# Single-residue replacements in an antibody Fv directed at a Pseudomonas DUF4440 protein

The binder covers a mixed surface of helices, strands and loops on a DUF4440 domain-containing protein from Pseudomonas. The strands present a largely hydrophobic patch, while the helices and loops contribute mostly polar and charged side chains. All structures and binding effects described here are computed, and none is measured.

Target sequence: MKISKACLEPVIHALEASLLERKTRLDRDMLTRLLAQDFVEFGAEGIAWNRSQTIDALLVQDFVQRQITDFQIRILSEKVVLATYRCTVDSPSGTRDSLRSSIWRRLGVDWQMAFHQGTTRAAEI

Starting Fv: VH: QVQLVQSGAEVKKPGSSVKVSCKASGGTFRYASIHWVRQAPGQGLEWIGRIQIYNDYTNYNQKFKGRATITADKSTSTAYMELSSLRSEDTAVYYCARDVNDFSTDSGYWGQGTLVTVSS VL: QIQLTQSPSSLSASVGDRVTITCSASSSISLDYWYQQKPGKAPKAWIYFTDNLESGVPSRFSGSGSGTDYTLTISSLQPEDFATYYCQQDYSSPLTFGGGTKVEIK

In silico complex, binder last:
């Protein structure tokens, strides 16, 4: 099926946003459906985490609300989409943000995240 | 080469506890997950739980929650599984198994197994 | 919890036979591993993520499937293939194994 960027971008955006929601982060079955079996995440300390490691960590971490801005996709192939966006967290010490990238891969009618990486933006002096 | 070497066989009385060790060598321990799996004589495989070494996060099979405790010592590259309130049904070979996701080809390794016999 | 039912539980086959082992899940999953286990030895990872052979696994082995139904196939059985094979899922907690399929020499 051939899908334009305009049609697909809201779908991928909603999937990315759902991974930031508390209810999703507390639901192992939902996380398992959203992450590809061969999923890899590059964490902030330069460590790669697989699907089960990522899910286990998400289920025990304290929830922190994040916001997505500047969301864009690039359709790399019929079944592969690159998502890029800014992710922000508000805290008492100020707003912190990161640039994020994800690879989404189509499996039948569903999409799963196959890769995620964030790059923390440097603080202003 | 990656190796997981487990502690020796143990004979225990009902109601006691056992702590099995699993020492890793020849690979990255810090980023691994260590699983514990048991196999009763003539039976299939049963998952007990796992630990993410880097952050000590654990996930247990609910059947064993409250009796099993999985820990790790990063300084000695050793994982442990302690099972309390032993009964004869706990007689099994206990395995540790390593899972790594740093793009290493060293995933999927198992220890040699530790026979725990709970005698009546 | 996800129940994995392997079929058959045992089989006898001759060298050169084509062997097919099935693993049926109680609900839709993605199958993480097939293991090979020989008597007195730890299991060995054999096929991962349904159809990827581990390093050193002969090409006569293959995996396939989706949803609830998965298979391991040996195209031409060899003497060293006589073992018990287990499927495993980590799609839903707890991680579970199939009951095993013992492949014996006829």

Numbering runs sequentially along each chain and follows no antibody scheme. Binder residues are labelled VH or VL, and unlabelled residues belong to the target. In the starting model, VH covers the strand residues V40, F42 and I47 to W49, the loop residue N50, and the helical face from Q53 to V60. VL meets the loop at Q37 and D38 and the helix bearing R28 and T32.

Each trial makes one replacement in the incumbent, the best design so far, and is judged against it.

## 1. VL F49L

For VL F49L, the prediction is greatly reduced binding. The CDR-L2 phenylalanine rests against the target's loop residues Q37 and D38, whereas the leucine variant cannot be placed reliably. A flat ring probably covers this polar loop in a way that a smaller, branched side chain cannot. The starting design remains the incumbent.

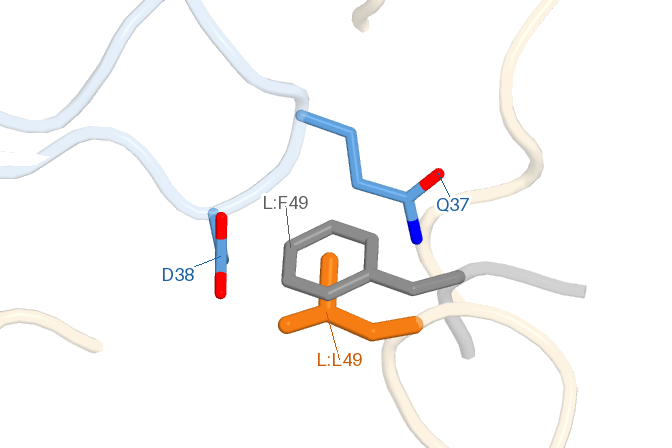
VL F49L beside target Q37 and D38, with the old side chain in gray, the new one in orange and target residues in blue. Dashes in these pictures mark polar contacts in a single prediction; the text follows the consensus of the predictions, so the two can differ.

## 2. VH N101V

VH N101V is predicted to help binding. The CDR-H3 asparagine hydrogen-bonds to the backbone of A48 and lies against N50. Valine gives up that bond but packs against V40, A48, W49 and N50. A compact nonpolar side chain appears to gain more on this hydrophobic strand surface than the hydrogen bond provides. The replacement is carried forward.

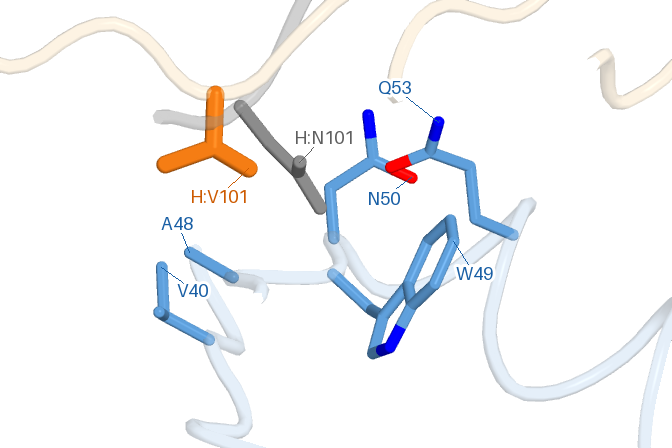
VH N101V with target V40, A48, W49, N50 and Q53.

## 3. VH V101L

Computed binding for VH V101L is much weaker. Leucine keeps valine's contacts with V40 and A48 but loses those with W49 and N50. Hydrophobicity alone therefore seems insufficient, and the short, β-branched shape of valine probably fits the site better. Valine is retained.

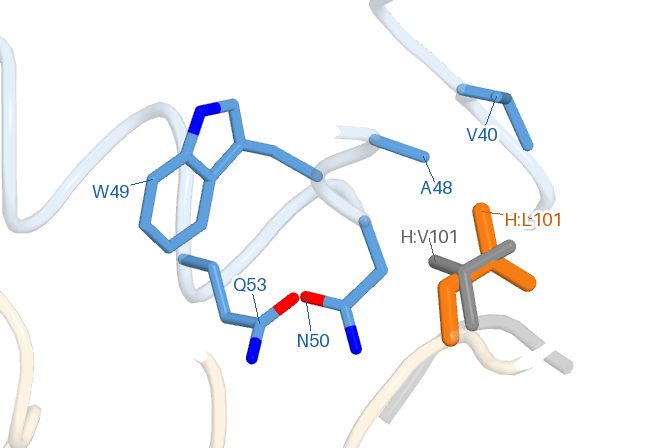
VH V101L with target V40, A48, W49, N50 and Q53.

## 4. VH Y57K

With VH Y57K in place, predicted binding falls sharply. The CDR-H2 tyrosine lies across A57 and V60 on a target helix, and the lysine variant yields no dependable model. These small nonpolar residues plausibly suit the tyrosine ring better than a flexible chain ending in a positive charge. The incumbent is unchanged.

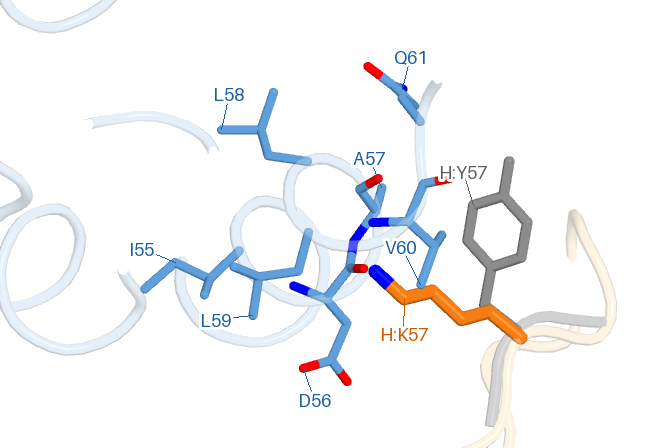
VH Y57K laid onto the earlier design's pose, beside target I55 through Q61.

## 5. VL S30D

In silico, the affinity of the VL S30D variant improves over the incumbent's. Serine at this CDR-L1 position contacts Q37. Aspartate preserves that contact and adds a salt bridge to R51. Pairing a carboxylate with a nearby arginine, at no cost to the existing packing, is the likely source of the gain. This variant becomes the incumbent.

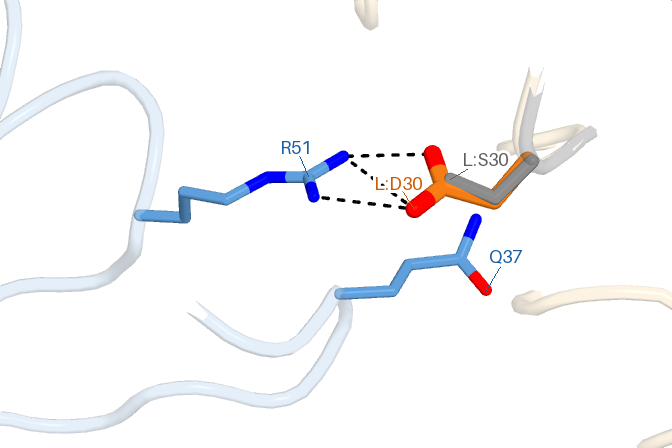
VL S30D with target Q37 and R51.

## 6. VL Y91V

The prediction for VL Y91V is reduced binding. The CDR-L3 tyrosine packs against T32 and makes a backbone hydrogen bond to it, while valine only grazes T32 and R51. Elsewhere, VH Y57 shifts its packing from A57 to D56. Valine may be too short to keep this loop seated on the helix, and it is not adopted.

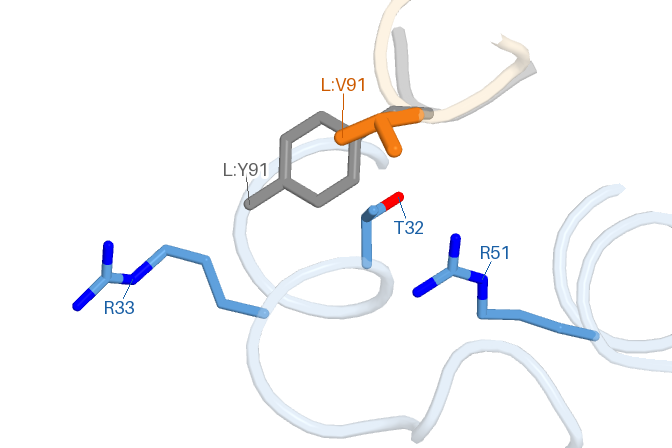
VL Y91V with target T32, R33 and R51.

## 7. VH N59H

VH N59H is expected to make little difference to binding. The CDR-H2 asparagine, although hydrogen-bonded to D56 in the starting model, has only marginal contact with R28 and D56 in the incumbent. Histidine packs against R28 and hydrogen-bonds to it. The contacts do not explain why this brings no benefit. Asparagine stays.

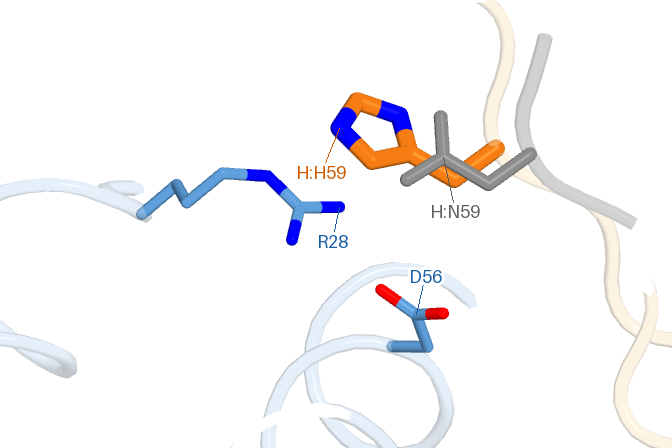
VH N59H with target R28 and D56.

## 8. VL S92T

Computed binding for VL S92T is essentially unaltered. The CDR-L3 serine just brushes D29, and threonine makes no persistent contact with the target. The position appears peripheral enough for an added methyl group to matter little. The incumbent keeps serine.

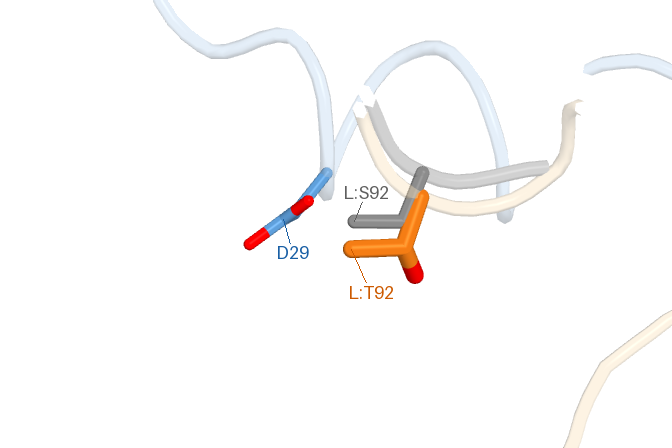
VL S92T with target D29.

## 9. VH S33R

With VH S33R, modelled binding drops steeply. The CDR-H1 serine hydrogen-bonds to Q53, and no reliable pose emerges with arginine. Because VH Y31 and VH Q52 also converge on Q53, there is probably room here for a small hydroxyl group but not for a long, charged side chain. The replacement is discarded.

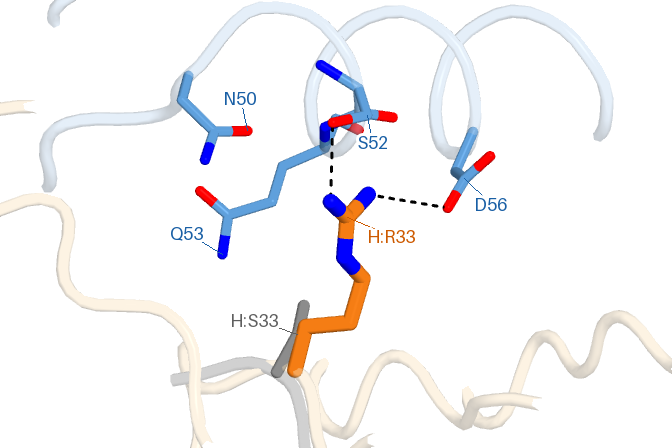
VH S33R with target N50, S52, Q53 and D56.

## 10. VH Y57W

The predicted affinity of the VH Y57W variant declines relative to the incumbent's. Tryptophan contacts A57 and V60 just as tyrosine does, so the contacts leave the loss unexplained. It is smaller than the loss with lysine, suggesting that an aromatic ring helps here but that its size or shape also matters. Tyrosine is retained.

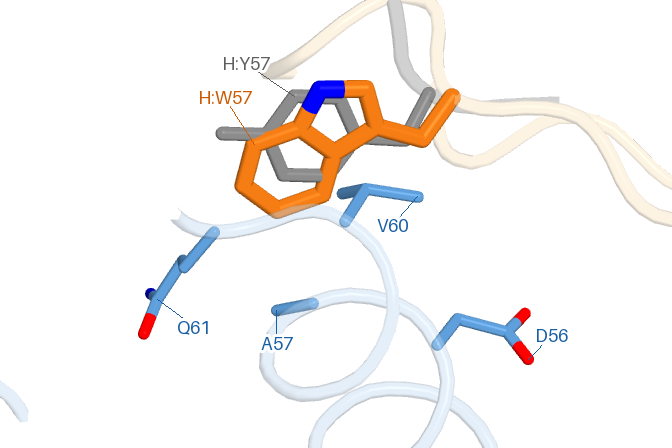
VH Y57W with target D56, A57, V60 and Q61.

## 11. VL Y91F

For VL Y91F, the prediction is no appreciable change in binding. Phenylalanine reproduces both the packing against T32 and the backbone hydrogen bond. Taken with the valine result, this implies that the ring does the work and the tyrosine hydroxyl is dispensable. The incumbent stands.

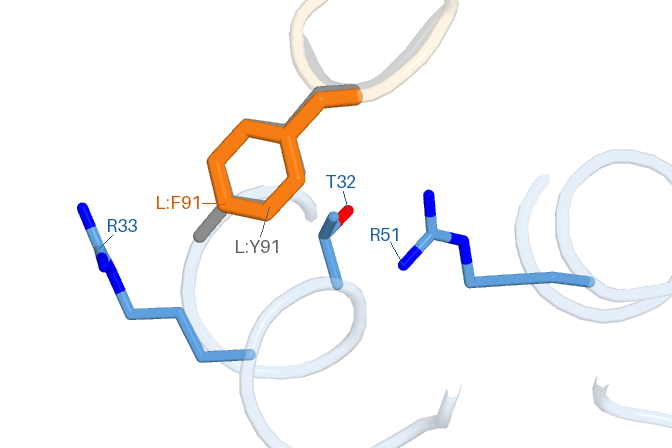
VL Y91F with target T32, R33 and R51.

## 12. VL D32Q

VL D32Q is predicted to hurt binding severely. The CDR-L1 aspartate hydrogen-bonds to Q37, whereas the placement of the glutamine variant is uncertain. Glutamine can also form hydrogen bonds, but it is neutral and one methylene longer, so the loss may reflect reach, charge or both. Aspartate is kept.

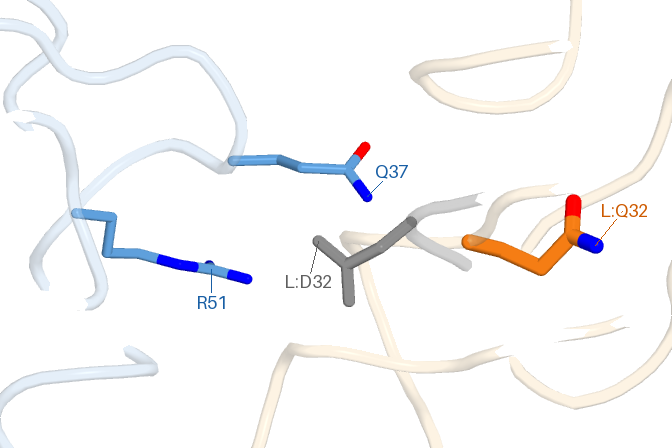
VL D32Q laid onto the earlier design's pose, with target Q37 and R51.

## 13. VH Y31G

Computed binding for VH Y31G is tighter. Glycine removes this CDR-H1 tyrosine's packing against I47 but preserves the backbone hydrogen bond to Q53. The neighbouring VH R30 now covers I47 and hydrogen-bonds to the backbone of E45. VH Y54 also picks up packing against E45, while VH Q52 loses contact with W49.

Removing the ring seems to let adjacent residues settle more favorably on the target, which illustrates that a side chain in contact is not necessarily an asset. The replacement joins VH N101V and VL S30D in the incumbent.

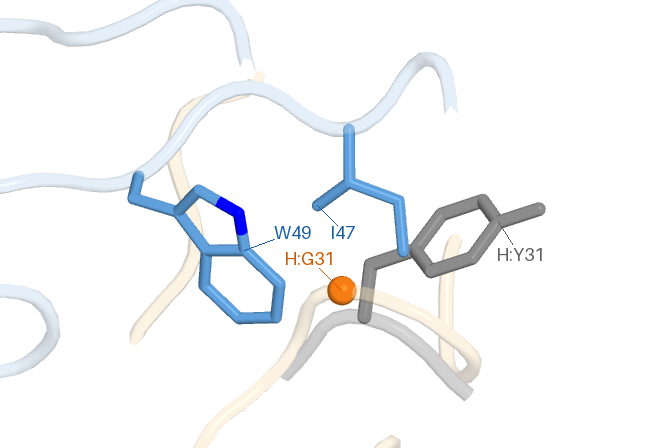
VH Y31G with target I47 and W49.

## 14. VH D99L

With VH D99L in place, expected binding falls far below the incumbent's. The CDR-H3 aspartate hydrogen-bonds to N50, and the leucine variant has no well-defined bound arrangement. A leucine side chain cannot make that bond and would presumably put nonpolar surface against a polar part of the target. Aspartate remains.

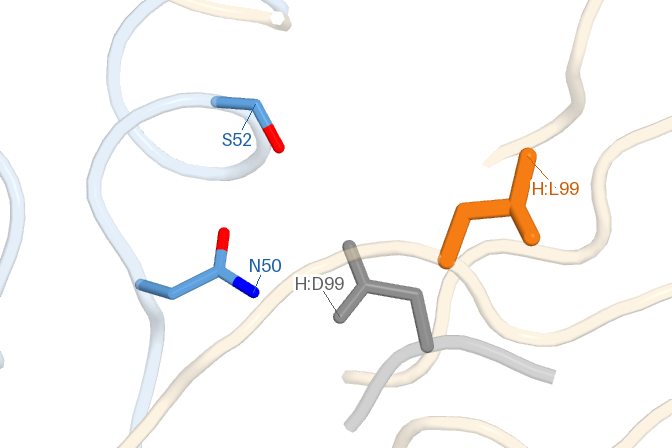
VH D99L laid onto the earlier design's pose, with target N50 and S52.

## 15. VL L31F

In silico, affinity declines greatly with VL L31F. The CDR-L1 leucine engages Q37 through a backbone hydrogen bond, and the phenylalanine variant cannot be positioned with confidence. A backbone contact does not itself explain a side-chain preference, although the bulkier ring might distort the loop that holds Q37. Leucine is retained.

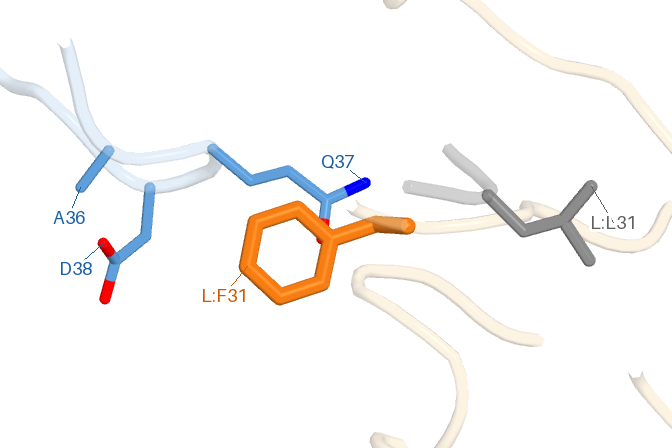
VL L31F laid onto the earlier design's pose, with target A36, Q37 and D38.

## 16. VH Q52Y

The predicted effect of VH Q52Y is reduced binding. The CDR-H2 glutamine lies against Q53 and hydrogen-bonds to its backbone. Tyrosine bonds to W49 instead and packs against Q53 and D56.

The change spreads across the interface. VH R30 exchanges its bond to the E45 backbone for a salt bridge with that residue, and VH D99 gains a backbone hydrogen bond to Q53. VH Y57 leaves A57 and Q61 for D56. The new contacts apparently fail to offset the lost bonds to the target's backbone and the disturbed packing on the helix. Glutamine is kept.

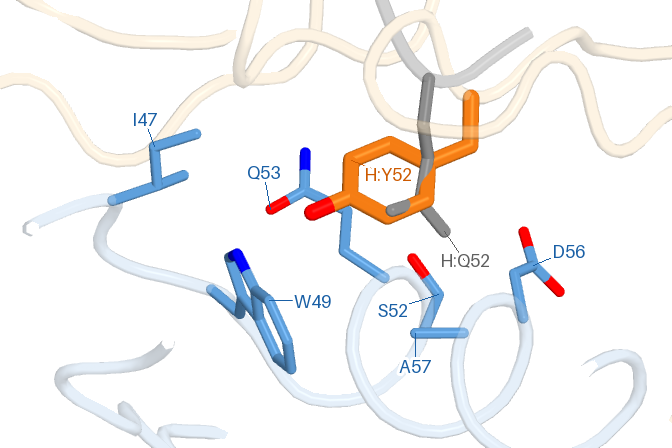
VH Q52Y with target I47, W49, S52, Q53, D56 and A57.

## Final design and target preferences

The best design in the series carries VH N101V + VL S30D + VH Y31G. It is predicted to bind far better than the starting Fv, and its interface is modelled with confidence.

Final Fv: VH: QVQLVQSGAEVKKPGSSVKVSCKASGGTFRGASIHWVRQAPGQGLEWIGRIQIYNDYTNYNQKFKGRATITADKSTSTAYMELSSLRSEDTAVYYCARDVVDFSTDSGYWGQGTLVTVSS VL: QIQLTQSPSSLSASVGDRVTITCSASSSIDLDYWYQQKPGKAPKAWIYFTDNLESGVPSRFSGSGSGTDYTLTISSLQPEDFATYYCQQDYSSPLTFGGGTKVEIK

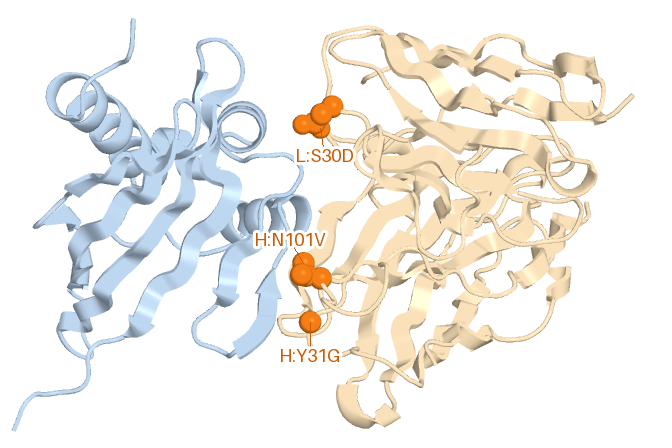
The whole final complex, with the target in pale blue, the binder in pale orange and the side chains that differ from the start as orange spheres.

On the target's strands, the predictions favor closely fitted nonpolar contacts. Valine at VH 101 is preferred to both polar asparagine and longer leucine, while VH F103 and VH Y54, neither of which is varied, cover more of the patch. Glycine is favored over tyrosine at VH 31, apparently because it lets VH R30 reach E45 and I47.

Around N50 and Q53, the models favor modestly sized hydrogen-bonding residues: aspartate at VH 99, serine at VH 33 and glutamine at VH 52. Farther along the helix, A57 and V60 are better matched by tyrosine at VH 57 than by tryptophan or lysine.

On the VL side, the favored arrangement surrounds Q37 with aspartate at VL 32, leucine at VL 31 and phenylalanine at VL 49, and pairs R51 with aspartate at VL 30. T32 is served about equally by tyrosine or phenylalanine at VL 91. VH 59 and VL 92 tolerate the replacements tried without benefiting from them.

The predictions argue against adding bulk beside Q53 or Q37, making the hydrogen-bond partner of N50 nonpolar, and exchanging the rings at VL 49, VL 91 or VH 57 for non-aromatic side chains.